Scientist: The target is dermatopontin from the snail Biomphalaria glabrata: AYINLPGQPFDFQCPAGQVISRVSSVYDVLLEDRQWEFGCRTENVTQTCSTSGYANDFGLPLSYSCPGKKVLTGIRSYHDNQIEDRRFTFRCCDVMSKATTGCHVSEQVNQFNGPMLLEVSAGQAIKGAISQHDVAFEDRVWKFKLCK

The starting design is a 94-residue minibinder: DPLLEEAEKLKTLQKNLLKIDGEVISDEQKKEVDSLFDEYEKARKEGDVEKQRDVLLEIKLKLKTYHRQTPAWKKAKTEKERQDVKLFYIKDHN

Co-folded model of the target and the binder:
Amino acid sequence: AYINLPGQPFDFQCPAGQVISRVSSVYDVLLEDRQWEFGCRTENVTQTCSTSGYANDFGLPLSYSCPGKKVLTGIRSYHDNQIEDRRFTFRCCDVMSKATTGCHVSEQVNQFNGPMLLEVSAGQAIKGAISQHDVAFEDRVWKFKLCK
Amino acid sequence: DPLLEEAEKLKTLQKNLLKIDGEVISDEQKKEVDSLFDEYEKARKEGDVEKQRDVLLEIKLKLKTYHRQTPAWKKAKTEKERQDVKLFYIKDHN
Repeated sequence: AYINLPGQPFDFQCPAGQVISRVSSVYDVLLEDRQWEFGCRTENVTQTCSTSGYANDFGLPLSYSCPGKKVLTGIRSYHDNQIEDRRFTFRCCDVMSKATTGCHVSEQVNQFNGPMLLEVSAGQAIKGAISQHDVAFEDRVWKFKLCK
Repeated sequence: DPLLEEAEKLKTLQKNLLKIDGEVISDEQKKEVDSLFDEYEKARKEGDVEKQRDVLLEIKLKLKTYHRQTPAWKKAKTEKERQDVKLFYIKDHN
């Protein structure tokens, strides 16, 4: 189930010992915002975590990488109803595996106003995200940095 | 109330388009949008949420089409410029 209503903030964190392994989102054309859903997978993560400040300003590009050997375990966001965009923060935690080698950036995961589904393959983790906003669509397109 | 908030933003957009760029919207197009706002108000009084959403979306699509034909929009080349134009048209400029 989606974790937010269009226009409303969310603060998602995977349970202890788990990393984000699935990102799903749909767009509401009237309210010009997305609902989000996240899945988690068990991984040998330590209790050493950090949370970023906001990775983007409204309307501007987002390009974020978890620091050090950390990988994505949570996302927080809120919406501005005039700008029709969101700001994001990311929670990242260390993993016991060395999942910082063999990194690549995914293909674009969604078209503007289209659905988004990223399923992270076993052995991979999300290390970062890249996104741009387009005011003509009032939406963002996303790519993710995936590491082994 | 997100539908009411959205309706007010669209009313402001129409008002500003007519005031600043009146040549962009024909009298017939203005009449069409006014009629849609009447349909929205009727649906609101009847508590018909799905109809409110459908009508507001139609209004939004029409007004965005007209907005994109304005000189201000056409001059805006970057994301920031377009955002500034958008924000200008959704604010009350009494």

How does it sit?

Colleague: Every structure and outcome here is computed, so the verdicts reflect predictions rather than measured affinities. Binder helices 1 and 3 gather around the target's Leu30 loop and form salt bridges with its Asp28, Glu32 and Glu84. Helix 5 lies across the target loops carrying Gln82, Ile83 and Val135.

Scientist: What happens in the first round, with Arg53→His, Arg68→Ser and Glu79→Tyr?

Colleague: Arg53 pairs with target Asp28 and leans on Leu30, Arg68 hydrogen-bonds to target Ala136's backbone, and Glu79 meets the target from His133 to Val135. Predicted binding is far weaker. No reliable placement emerges, so contacts cannot identify the cause.

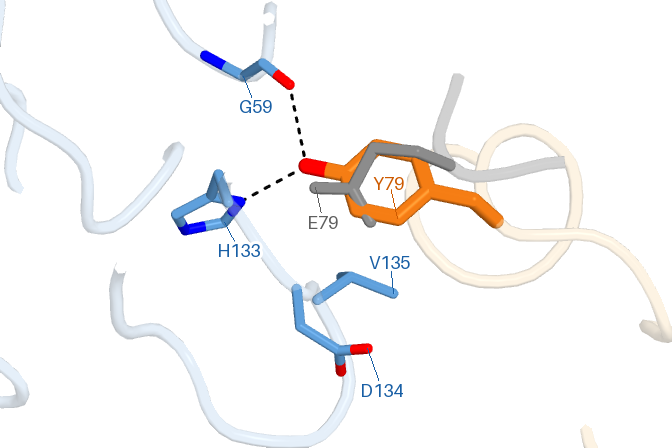
Binder Glu79→Tyr near target His133, Asp134 and Val135, with the old side chain gray, the new orange and target residues blue. Here and below, any dashes link polar atoms that lie close in one sampled model; the text counts only contacts that most of the models share.

Scientist: And Lys9→Leu, Arg53→Tyr and Lys86→Ser?

Colleague: The original residues form salt bridges with target Glu84, Asp28 and Glu138, respectively. The predicted effect is strongly negative, and the binder's position becomes uncertain. Removing positive charges from beside these acids is a plausible cause.

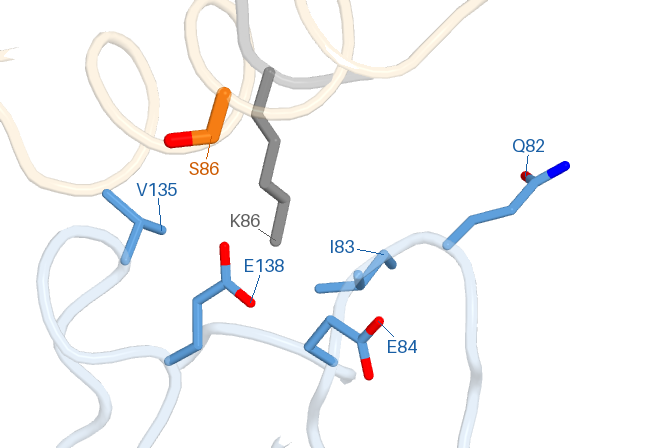
Binder Lys86→Ser near target Ile83, Val135 and Glu138.

Scientist: What about Pro2→Leu, Lys64→Tyr and Lys86→His?

Colleague: Pro2 touches target Leu31, while the lysines pair with target Glu32 and Glu138. Predicted binding is much weaker. Leu2 keeps its contact, but Tyr64 and His86 offer those acids hydrogen bonds, probably poor substitutes for charge pairing. Binder Leu57 also leaves target Leu30.

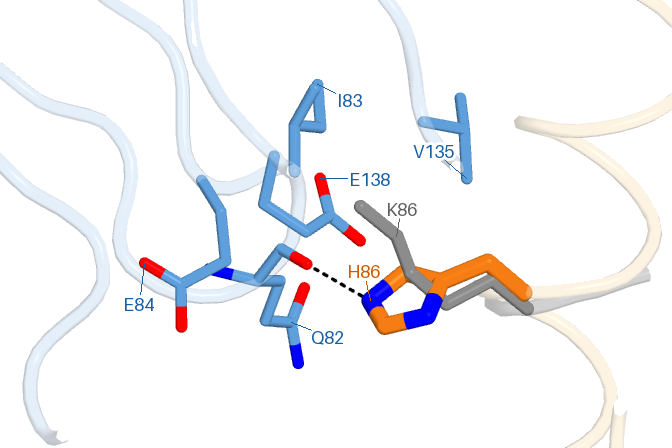
Binder Lys86→His near target Gln82, Val135 and Glu138.

Scientist: How do Glu5→Gln, Lys60→Thr and Glu79→Ile fare?

Colleague: Glu5 grazes target Asn81, Lys60 holds target Glu32 and the Leu30 backbone, and Glu79 hydrogen-bonds to target His133 and Val135. Predicted binding is far weaker, with no dependable arrangement. Lost polar contacts may be responsible.

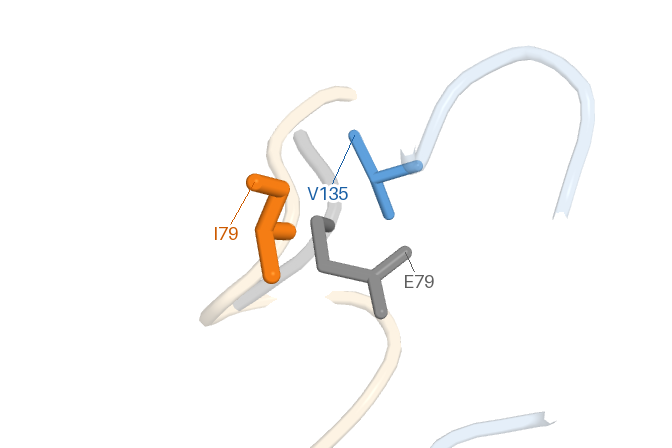
Binder Glu79→Ile with target Val135, the old binder overlaid on the new pose.

Scientist: And Arg68→Ala, Glu79→Asn and Ile90→Leu?

Colleague: Arg68 reaches target Ala136, Glu79 lies against target Asp134 and Val135, and Ile90 rests on target Gln82. Predicted binding is stronger, so this becomes the reference, the design that subsequent mutations build on and are compared with. Asn79 hydrogen-bonds to the target backbone at His133 and Val135, while Ala68 and Leu90 make little contact. A neutral amide may relieve repulsion from target Asp134, though no mutation is isolated here.

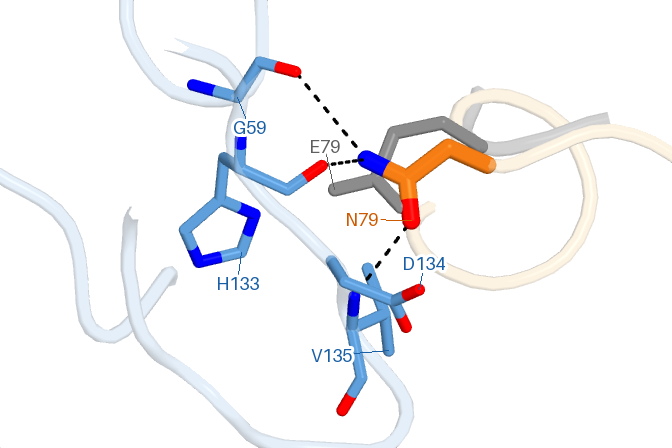
Binder Glu79→Asn near target His133, Asp134 and Val135.

Scientist: What does Lys86→His do alone?

Colleague: Lys86 pairs with target Glu138 and hydrogen-bonds to target Ile83's backbone. The predicted effect is negative. His86 hydrogen-bonds to target Glu138 and the Gln82 backbone, but the salt bridge disappears. Histidine, shorter and mostly neutral, seems less suited to this acid.

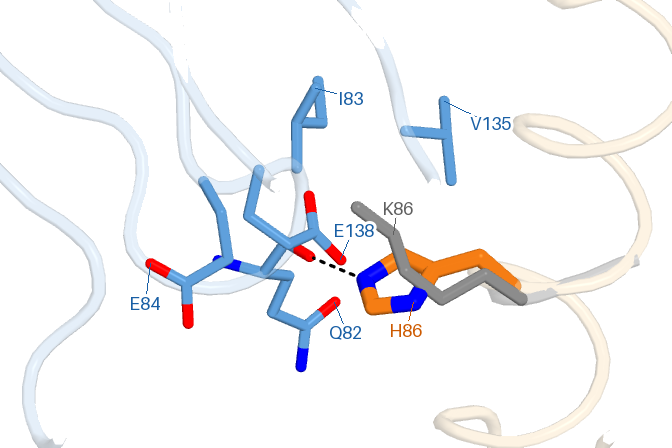
Binder Lys86→His near target Gln82, Ile83 and Glu138.

Scientist: And Glu6→Leu?

Colleague: Glu6 touches target Leu30 and sits near the like charges of target Glu32 and Glu84. Predicted binding is much weaker, and the binder cannot be placed reliably. The contacts don't explain this, since leucine might have been expected to ease repulsion.

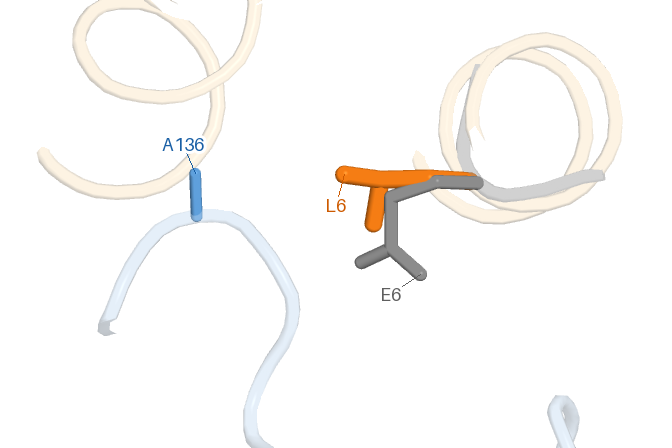
Binder Glu6→Leu with target Ala136, the old binder overlaid on the new pose.

Scientist: What of the round with Glu6→Phe, Asn79→Gln and Lys86→Leu?

Colleague: Glu6 meets target Leu30, Asn79 holds the target backbone at His133 and Val135, and Lys86 pairs with target Glu138. The predicted effect is large and negative, leaving no trustworthy pose. Leucine cannot keep the salt bridge, but any of these mutations could contribute.

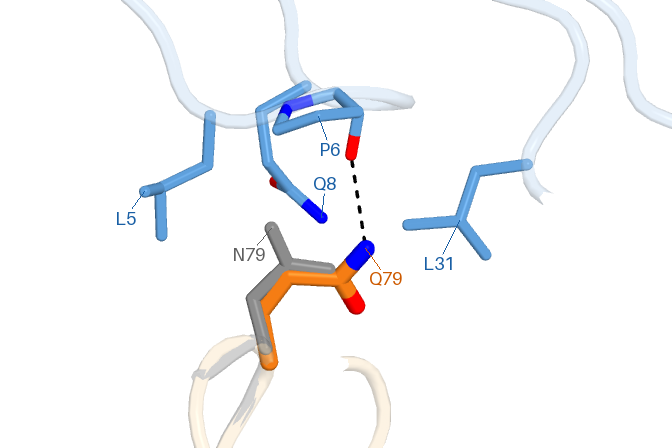
Binder Asn79→Gln with target Leu5, Pro6, Gln8 and Leu31, the old binder overlaid on the new pose.

Scientist: How about Leu13→Phe, Asn79→His and Gln83→Ile?

Colleague: Leu13 has no lasting target contact, Asn79 holds that same backbone stretch, and binder Gln83 touches target Ile83 and Val135. Predicted binding comes out weaker. Phe13 stays clear, and the new isoleucine adds contact with target Gly59. His79 hydrogen-bonds to target Gly59 and His133, but lacks the backbone bonds to His133 and Val135, which may be the cost.

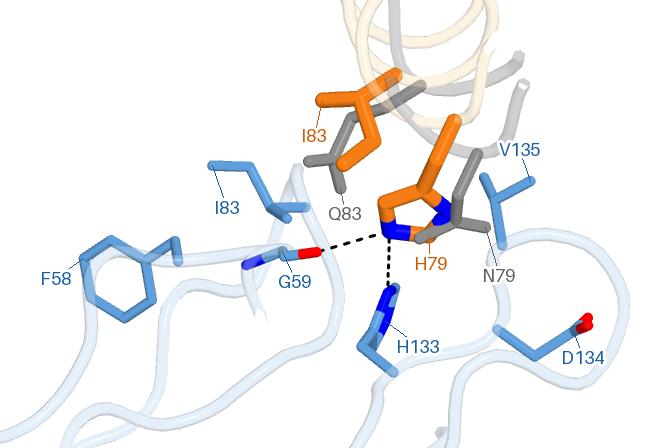
Binder Asn79→His and Gln83→Ile near target Gly59, Ile83, His133 and Val135.

Scientist: And Gln83→Ile by itself?

Colleague: The glutamine again starts against target Ile83 and Val135. The predicted effect is positive, making this the reference. Isoleucine keeps both neighbours and probably suits their nonpolar side chains better, while binder Lys64 gains a salt bridge to target Glu138. The previous round's loss therefore likely involves its other mutations.

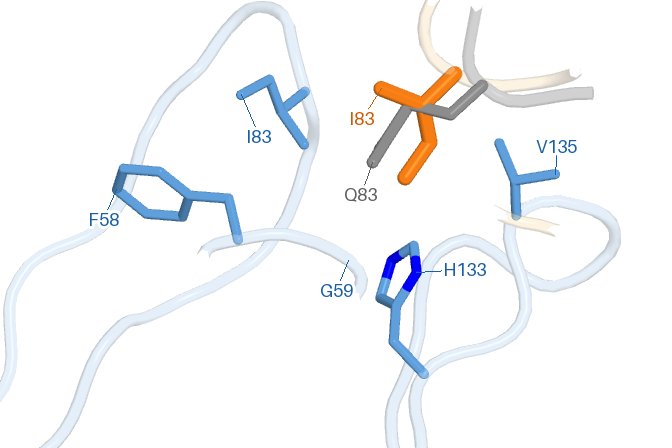
Binder Gln83→Ile near target Gly59, Ile83 and Val135.

Scientist: What follows from Lys60→Asn?

Colleague: Lys60 forms a salt bridge with target Glu32 and hydrogen-bonds to target Leu30's backbone. Predicted binding is far weaker. Asn60 manages only a hydrogen bond to Glu32, and binder Leu56 loses target Leu30. Both reach and charge appear important.

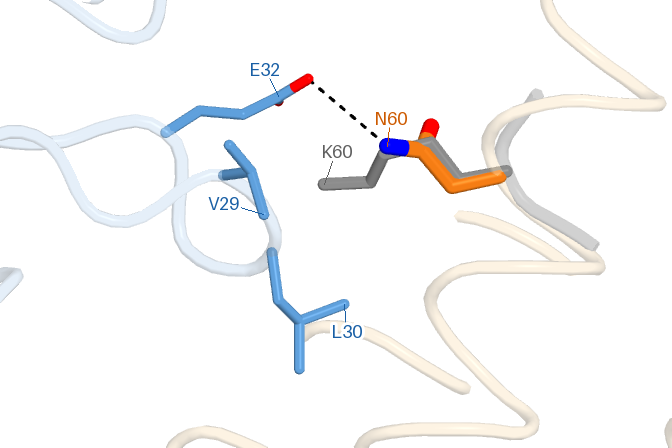
Binder Lys60→Asn near target Val29, Leu30 and Glu32.

Scientist: And Val55→Phe, Leu61→Gln and Arg82→Lys?

Colleague: Only Arg82 consistently touches the target, at Val135. Predicted binding is slightly stronger, and all three enter the reference. Lys82 keeps that contact, while Phe55 and Gln61 make no steady ones, so the contacts leave this small gain unexplained.

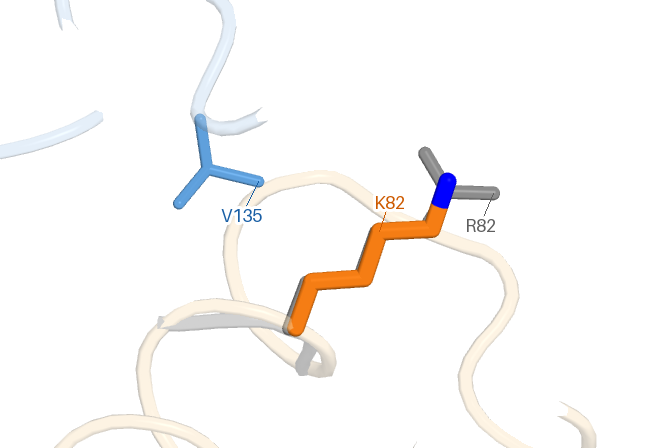
Binder Arg82→Lys near target Val135.

Scientist: What about Arg53→Tyr, Leu56→Val and Leu90→Thr?

Colleague: Arg53 pairs with target Asp28 and joins binder Leu56 against target Leu30, while Leu90 now rests on target Gln82. The predicted effect is negative. Tyr53 and Val56 still touch Leu30, and the tyrosine hydrogen-bonds to its backbone and to Asp28. The missing salt bridge may matter, as may Thr90 merely brushing Gln82.

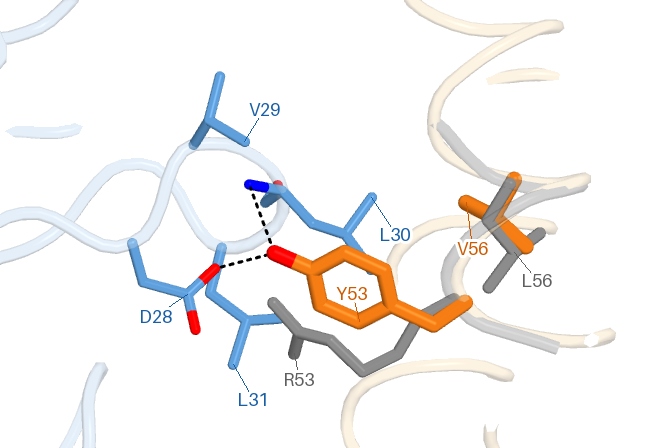
Binder Arg53→Tyr and Leu56→Val near target Asp28 and Leu30.

Scientist: How does Asn79→Lys fare?

Colleague: In the reference, Asn79 hydrogen-bonds to the target backbone at Gly59, His133 and Val135, and to the His133 side chain. Predicted binding is much weaker. Lys79 retains only the His133 backbone bond. Despite the nearby target Asp134, a compact amide that both donates and accepts hydrogen bonds seems to fit better than a long cation.

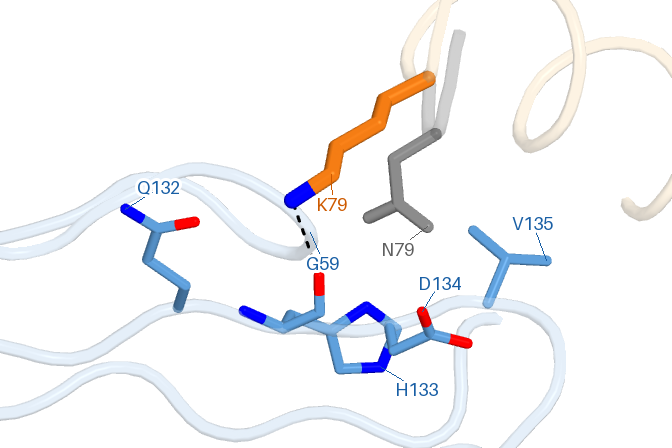
Binder Asn79→Lys near target Gly59, His133, Asp134 and Val135.

Scientist: And Ile83→Gln?

Colleague: Binder Ile83 lies against target Ile83 and Val135. This reversal has a negative predicted effect. Glutamine keeps only Val135, and binder Lys64 loses its bridge to target Glu138, again suggesting that a nonpolar side chain suits this spot.

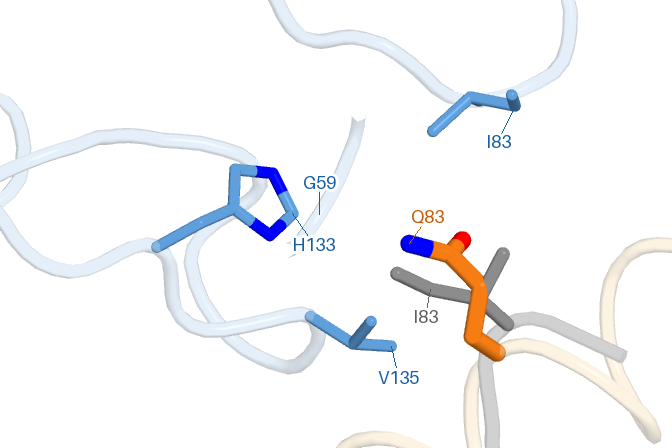
Binder Ile83→Gln near target Ile83 and Val135.

Scientist: Which design comes out best overall?

Colleague: The one carrying Val55→Phe, Leu61→Gln, Arg68→Ala, Glu79→Asn, Arg82→Lys, Gln83→Ile and Ile90→Leu. Its predicted binding is far stronger than the starting design's, and its interface is modelled with confidence.

Its sequence is: DPLLEEAEKLKTLQKNLLKIDGEVISDEQKKEVDSLFDEYEKARKEGDVEKQRDFLLEIKQKLKTYHAQTPAWKKAKTNKEKIDVKLFYLKDHN

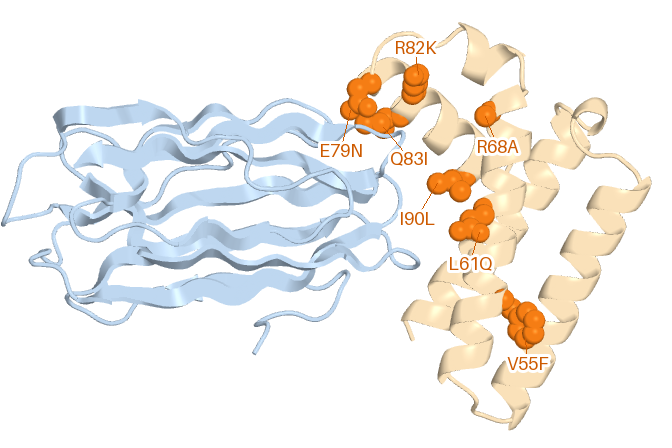
The whole final complex, with the target pale blue, the binder pale orange and side chains differing from the start as orange spheres.

Scientist: What does this target want from a binder?

Colleague: The predictions favor long, positive side chains facing the target's acids: binder Lys9 at Glu84, Arg53 at Asp28, Lys60 at Glu32, Lys86 at Glu138, and Lys64 between Glu32 and Glu138. Single mutations support Lys60 and Lys86 most directly.

They also favor nonpolar cover for the target's loops. The clearest case is binder Ile83 against target Ile83 and Val135. Binder Leu56 and Leu57 cover target Leu30, and binder Leu87 and Leu90 rest on target Gln82. At binder position 79, the preference appears to be a short, neutral amide that can hydrogen-bond to the target backbone.

The predictions argue against trading salt bridges for neutral hydrogen bonds, placing lysine at binder position 79, or returning position 83 to glutamine. They also disfavor leucine in place of binder Glu6, however awkward that glutamate's charge looks.